# Nanobody design against a VRR-NUC domain-containing protein

The nanobody covered a surface of the VRR-NUC domain-containing protein made of a short strand, the helices flanking it and nearby loops. The strand placed a lysine and a glutamate side by side, with aromatic, aliphatic and further charged residues around them. All structures and binding effects described here were computed, and only experiments could confirm them.

Target sequence: MKSREAQEQAVVISWCKMQENIYPALKNIYAIPNGGYRNKIEAKNLKLQGVKSGVPDLHLAYPNSFYHGLYIEMKWGKNKPTENQEDWIKRLSAVGYKCEVCWSSEEGIEVIKQYLGIK

Starting nanobody sequence: QLQLQESGPGLVKPSETLSLTCTVSGGSINSVDYRWGWIRQPPGKGLEWIGHIDQTGFASYNPSLENRVTISVDTSKNQFSLKLSSVTAADTAVYYCARRKLTSPDFDHRGQGTLVTVSS

Co-folded model of the target and the binder:
Amino acid sequence: MKSREAQEQAVVISWCKMQENIYPALKNIYAIPNGGYRNKIEAKNLKLQGVKSGVPDLHLAYPNSFYHGLYIEMKWGKNKPTENQEDWIKRLSAVGYKCEVCWSSEEGIEVIKQYLGIK
Amino acid sequence: QLQLQESGPGLVKPSETLSLTCTVSGGSINSVDYRWGWIRQPPGKGLEWIGHIDQTGFASYNPSLENRVTISVDTSKNQFSLKLSSVTAADTAVYYCARRKLTSPDFDHRGQGTLVTVSS
């Protein structure tokens, strides 16, 4: 995970934690580990435990009237999803999840608000 | 070849509702890969995103406009629409409909635009 992307992701998570007592659905967001391993032993162990590369960064495990849940891929600048990430997005979308790509924390927060019908 | 065409009244009175339709030809609006959006450019200013809608009818809006904007989709007519209520002179702009690939931050196709003037 790139340092700037990680910073923007942390802002999204911080906002969710600040708002979760008002909007309990926000308690259902979590980050999916899918890269950034420090060494070969750690990477092998996590793969054996089922960690997969390319999965979107965040999952809001809460349905709305349109979708079973929301996945968010965090990006920064002009970076685009990799082919592996696009494949994940397509598969998840095909089975009824909403998938979004966000290039800032502001976009990520707005996507979550729209998904839950907040404000 | 994909084409997007805006249609609707070019003159709207203050406090009324601005209403536009985008007709899509040469491609299908019913796709998981794309979002269908509205953007505008006030005279002498930059482009402003209004919102977009996916093929299921799920819309997302610019927070500064969300209380006044509704975007709808009609897949059977291959069209999507914009309604902006309670308009003022600040809403005078060239309005564009556009397509964006889900995996890109930029629109890849845009209509020619239609000027909507809010005036008594």

Residues were numbered sequentially along each chain, without an antibody numbering scheme. In the starting model, R35 in CDR1 met the target strand at K98, C99 and E100. In CDR2, D54 paired with target K98, while F58 lay among target F66, Y67, K98, Q114 and Y115. CDR3 reached toward target E86 and W103. Each variant was made from and compared with the parent sequence, meaning the best design up to that point, and all mutations were in the binder.

1. D106E ranked about the same as the parent sequence and was not kept. In CDR3, D106 had formed a salt bridge with target K78, whereas the longer glutamate found no lasting partner. Binder N67 gained a hydrogen bond to target K119, so the bridge may have been either dispensable or compensated for.

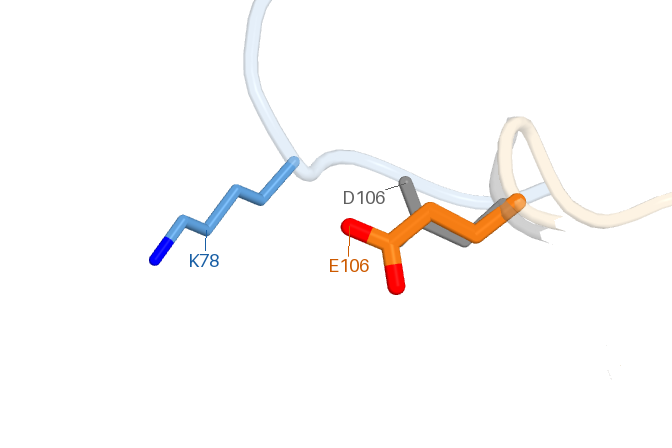
D106E is shown near target K78, with the old side chain in gray, the new one in orange and the target in blue. Here and below, any dashes link polar atoms that lie close in one sampled model; some don't hold up in repeat predictions, and the text doesn't count them.

2. T56R ranked better and was carried forward. The CDR2 threonine had hydrogen-bonded to target Y67 and rested against it. Arginine still lay along Y67 but bonded to the backbone of target F66 instead. Its longer reach probably allowed a more favorable hydrogen bond with this loop.

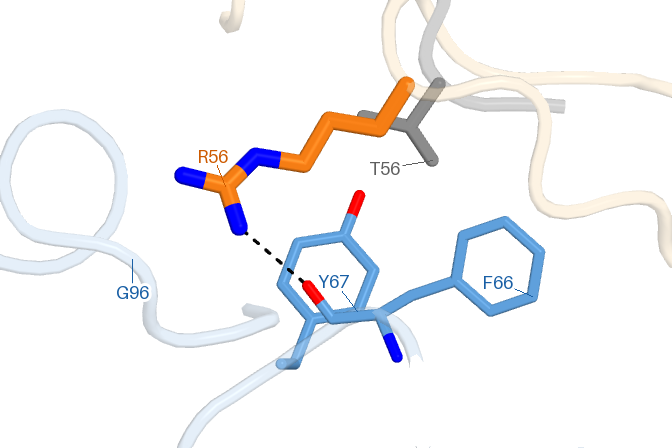
T56R is shown with target F66, Y67 and G96.

3. F58M+P105D left the ranking essentially unchanged, and the parent sequence stayed. Methionine preserved the contacts of F58 except that with target Q114. In CDR3, D105 remained against target W103 and added a salt bridge to target K80, while binder L102 lost touch with target E100. The mutations could have been individually neutral or could have offset each other.

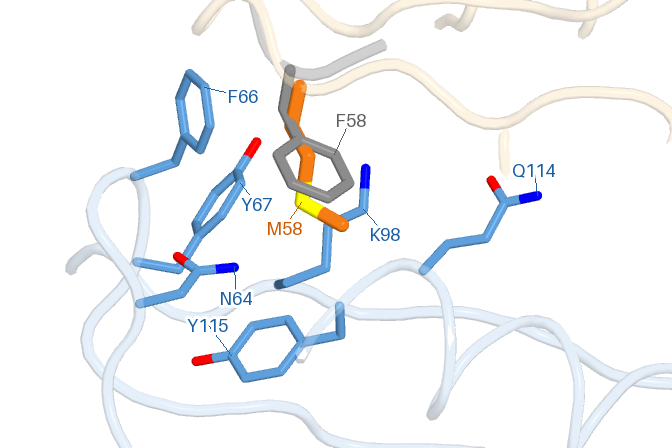
F58M is shown among target F66, Y67, K98, Q114 and Y115.

4. F58Y ranked far worse and was dropped. Phenylalanine had nestled among target F66, Y67, K98, Q114 and Y115, but with tyrosine the binder could not be placed reliably. The site may have lacked room or a hydrogen-bond partner for the added hydroxyl, although there were no dependable contacts to confirm this.

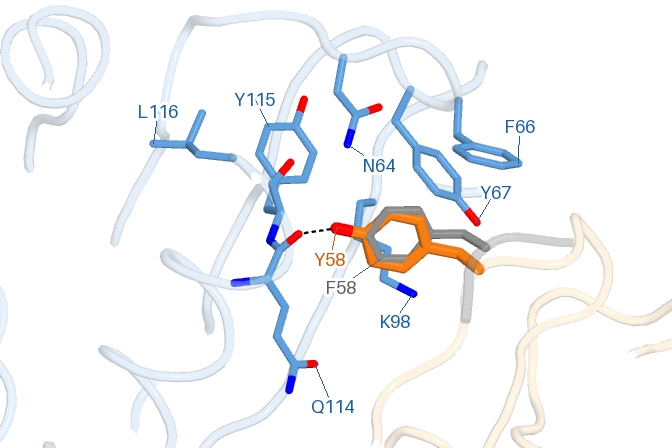
F58Y is shown with target F66, Y67, K98, Q114 and Y115.

5. D54L+S60D came out level with the parent sequence and was not adopted. Leucine rested on target K98 but gave up the aspartate's salt bridge to it, along with the contacts to target Y67. Elsewhere in CDR2, D60 made its own bridge to K98, close to the like charge of target E100, and touched target Q114 without serine's hydrogen bond. Binder T103 also gained a hydrogen bond to target E86. The relocated bridge may have made up for the lost one.

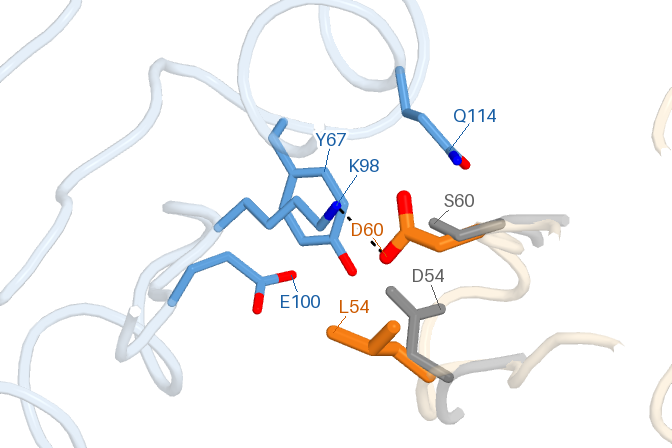
D54L+S60D is shown with target Y67, K98, E100 and Q114.

6. With G57A+F58L, the design ranked worse, and neither mutation was kept. G57 in CDR2 had only grazed target F66, and alanine made no persistent contact. L58 stayed among the target's aromatic residues but no longer reached Q114, which also lost its hydrogen bond to the backbone of binder Y61. These losses plausibly outweighed a new contact between binder L102 and target V101.

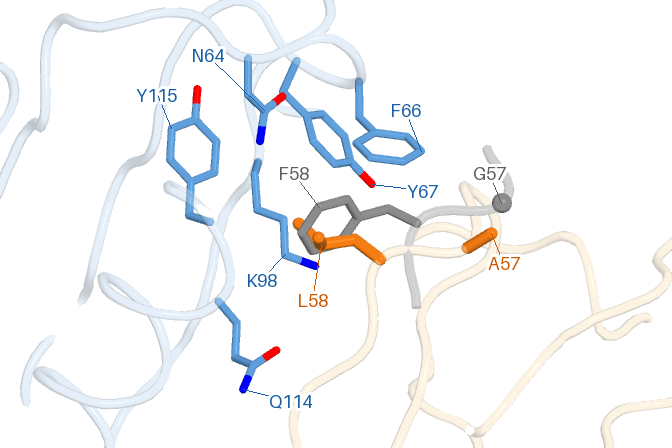
G57A+F58L is shown with target F66, Y67, K98, Q114 and Y115.

7. L102Y made no real difference to the ranking, so leucine remained. This CDR3 side chain moved from target C99 and E100 to target I89 and V101, apparently exchanging one patch of packing for another of similar value.

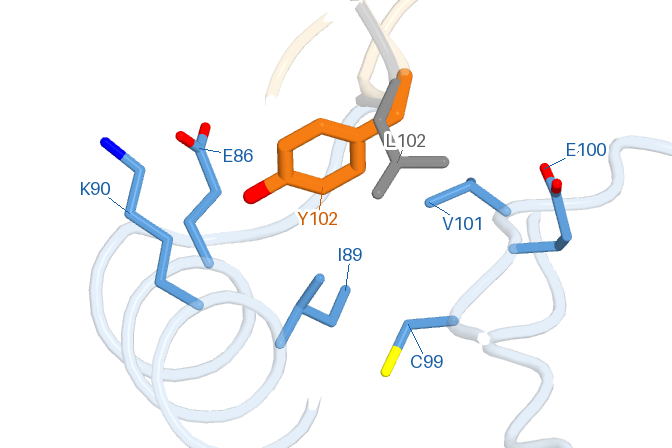
L102Y is shown near target I89, C99, E100 and V101.

8. R35Y+P105R ranked better and became the parent sequence. R35 had bridged to target E100 and bonded to the backbone of target C99, but it also held a positive charge beside target K98. Neutral tyrosine hydrogen-bonded to both K98 and E100 and leaned on the lysine. R105 kept proline's contact with target W103 and added a salt bridge to target E107. Binder T103 gained contact with target I89, while binder L102 left E100. Relief of repulsion and the new bridge were both plausible contributors, and this variant did not separate them.

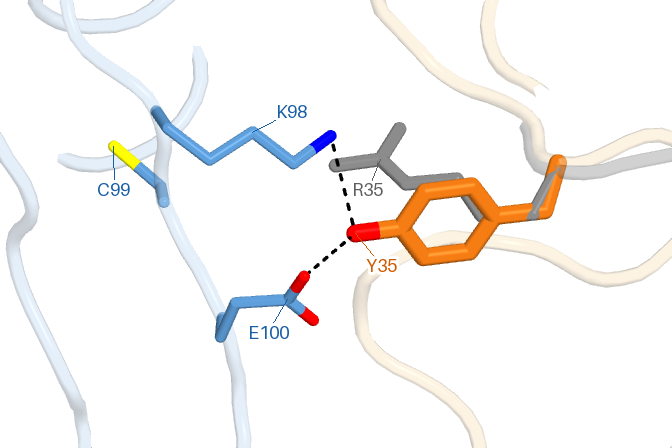
R35Y is shown beside target K98, C99 and E100.

9. G57M+F58L ranked far worse and was discarded. Methionine, like glycine, merely brushed target F66. L58 held on to target F66 and Y67 but lost the phenylalanine's contacts with K98, Q114 and Y115. Reduced packing was a likely cause, though the bulk added at binder position 57 could have contributed.

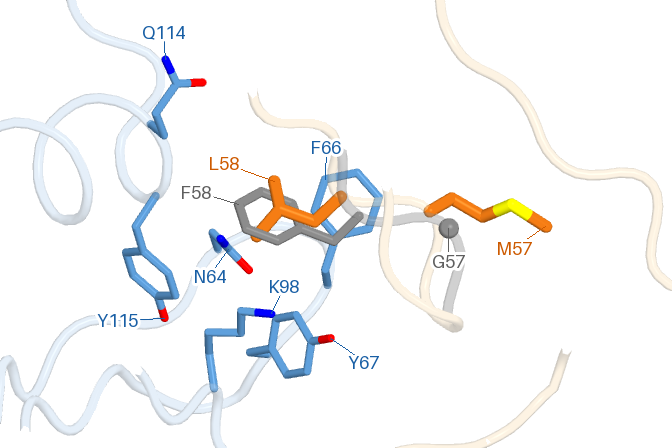
G57M+F58L is shown among target F66, Y67, K98, Q114 and Y115.

10. V32I+Y35H earned a better ranking, and both CDR1 mutations were retained. Valine had touched target S93, and the larger isoleucine extended along that helix to K90 and A94. Histidine kept the hydrogen bond to target K98 but gave up tyrosine's packing there and its bond to target E100. Fuller coverage of the helix may have helped, but neither mutation was tested alone.

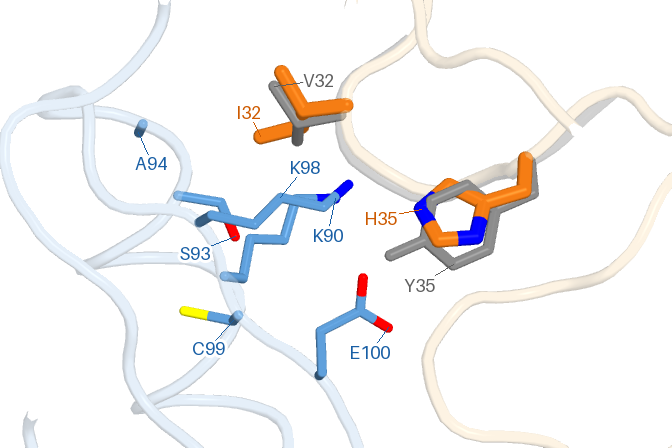
V32I+Y35H is shown with target K90, S93, A94, K98 and E100.

11. S60L ranked better and joined the parent sequence. Serine had contacted only target Q114, while leucine reached target V111 as well. Because this was a single mutation, the gain belonged to position 60, most likely through burial of nonpolar surface against the valine.

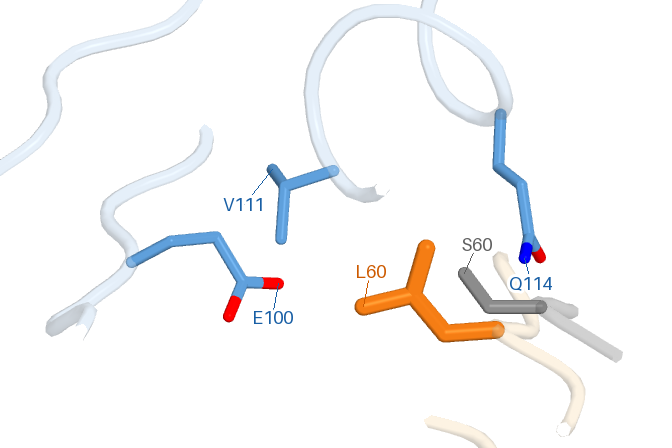
S60L is shown near target E100, V111 and Q114.

12. For I32M+D54V the ranking was far worse, and the parent sequence stood. I32 had lain against target S93 and A94, and D54 had bonded to target Y67 and K98. The variant gave no trustworthy bound structure. Unlike variant 5, it removed the acidic partner of K98 without supplying another, which may have mattered, although harm from methionine could not be excluded.

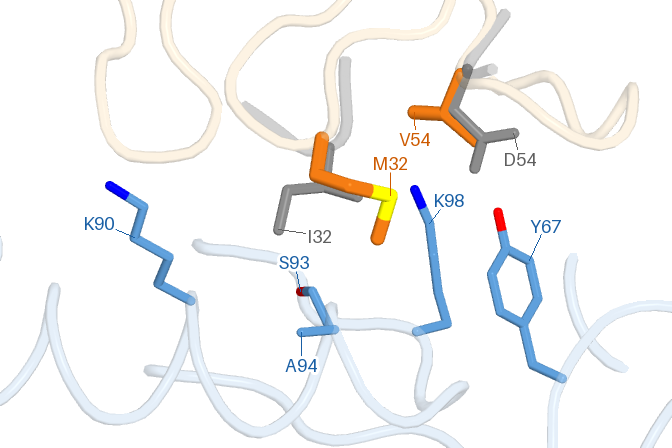
I32M+D54V is shown with target Y67, S93, A94 and K98.

13. Y61L ranked on a par with the parent sequence and was not taken forward. Both residues hydrogen-bonded to target Q114 through the CDR2 backbone, which probably explained why exchanging the side chain mattered so little.

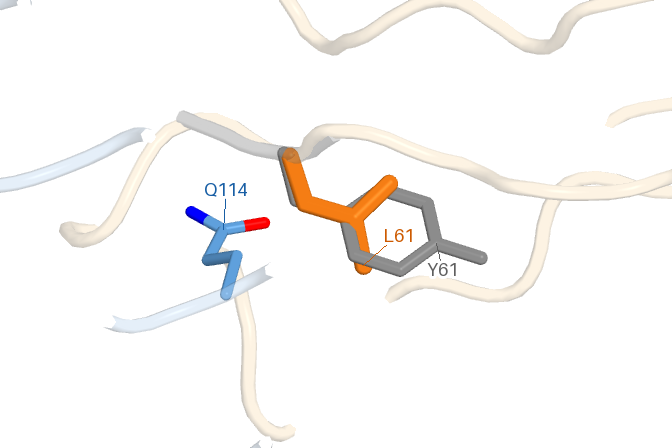
Y61L is shown beside target Q114.

14. G57S+L60N ranked worse and was set aside. Serine skimmed target F66 much as glycine had. Asparagine gained a hydrogen bond to target Q114 but lost leucine's contact with target V111. Together with variant 11, this suggested that nonpolar packing was worth more here than a polar bond, though G57S may have carried its own cost.

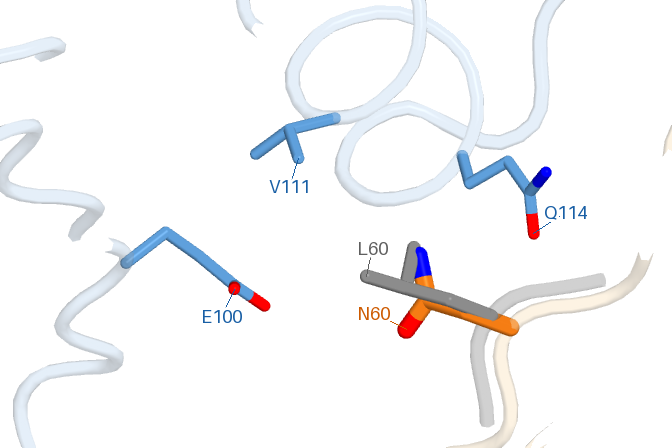
L60N is shown with target E100, V111 and Q114.

15. H35R, which restored the starting residue, ranked worse, so histidine stayed. The hydrogen bond to target K98 gave way to a close approach of positive charges, and the original bridge to target E100 did not return. Binder D33 lost its salt bridge to target K90, and binder F58 and L60 lost target Q114 and V111, respectively. Repulsion at the strand appeared to unsettle both CDR1 and CDR2.

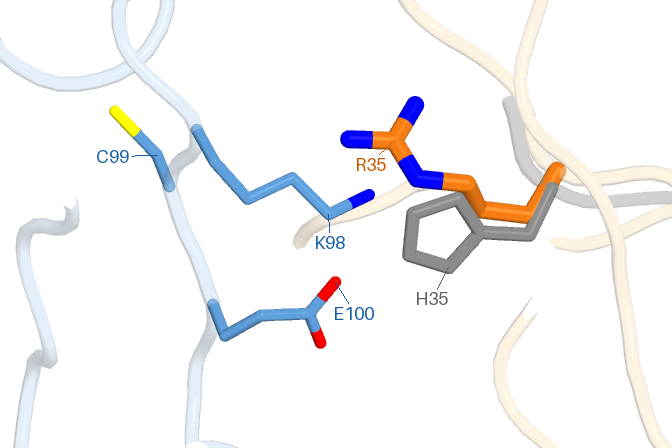
H35R is shown beside target K98, C99 and E100.

16. D54K+S104F produced a far worse ranking and was not kept. D54 had engaged target Y67 and K98, while S104 in CDR3 had made only glancing contact with target W103. The new complex was too uncertain to interpret. A lysine facing K98 would be expected to repel it, but the effect of the bulky phenylalanine remained unknown.

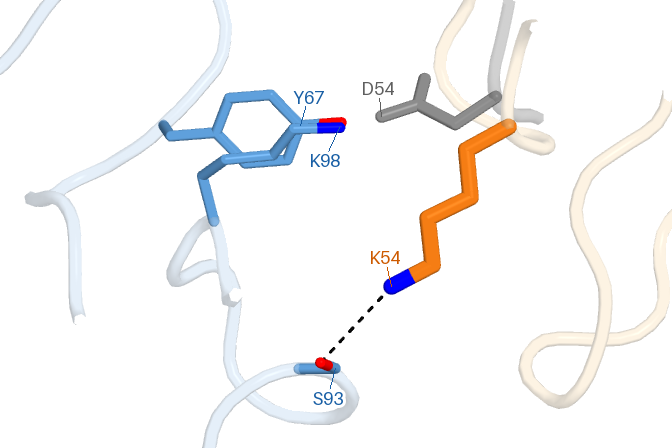
D54K is shown with target Y67, S93 and K98.

17. L60Y+T103F ranked far worse, leaving the parent sequence in place. Tyrosine kept leucine's contacts, reached target E100 and hydrogen-bonded to the backbone of target V111. F103 stayed on target E86 but traded I89 and V101 for K90. Meanwhile binder D33 lost its bridge to K90, and binder F58 lost target K98 and Q114. One or both larger rings may have made local contacts at the expense of the overall fit.

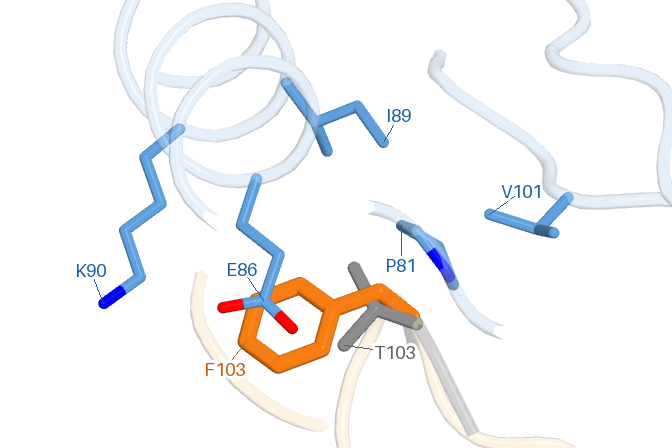
T103F is shown among target P81, E86, I89, K90 and V101.

18. L60D+R105P ranked far worse and was rejected. Aspartate lost target V111 and brought a negative charge near target E100, without the bridge to K98 seen in variant 5. Proline still touched target W103 but lacked arginine's bridge to target E107 and its bond to the backbone of target G77. Binder H35 also lost its hydrogen bond to K98, although binder T103 gained one to target E86. Either mutation could have driven the decline.

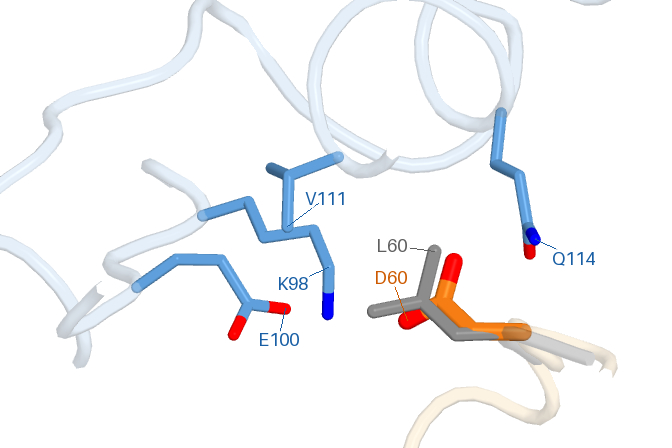
L60D is shown with target K98, E100, V111 and Q114.

The best design was variant 11, which differed from the start by V32I+R35H+T56R+S60L+P105R. It ranked far better than the starting nanobody, and its interface was predicted with confidence.

Final nanobody sequence: QLQLQESGPGLVKPSETLSLTCTVSGGSINSIDYHWGWIRQPPGKGLEWIGHIDQRGFALYNPSLENRVTISVDTSKNQFSLKLSSVTAADTAVYYCARRKLTSRDFDHRGQGTLVTVSS

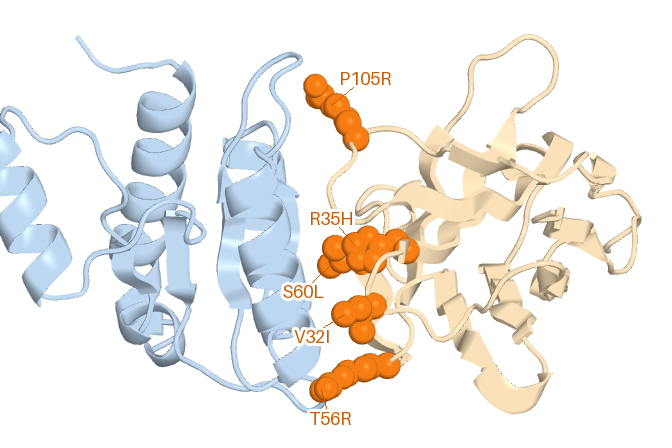
The whole final complex is shown with the target in pale blue, the binder in pale orange and the side chains that differ from the start as orange spheres.

The predictions favored a binder organized around target K98 and the aromatic patch beside it. On the binder, this meant an acidic partner for the lysine, supplied by D54, and a neutral hydrogen-bonding residue such as histidine at position 35. Phenylalanine at 58 suited the aromatic patch, with methionine tolerated in a paired variant. Single mutations supported arginine at 56, reaching the backbone of target F66, and leucine at 60, covering target V111. Isoleucine at 32 against the target helix and arginine at 105 beside target W103 and E107 were also favored, though only in combinations. Binder positions 61, 102 and 106 accepted the substitutions tried without benefit.

The predictions argued most directly against tyrosine at binder position 58 and arginine at 35. With less certainty, because the mutations came in pairs, they also disfavored leucine at 58, replacing G57, removing the acid at 54 without providing another, exchanging L60 for a polar residue, and placing large rings at both 60 and 103.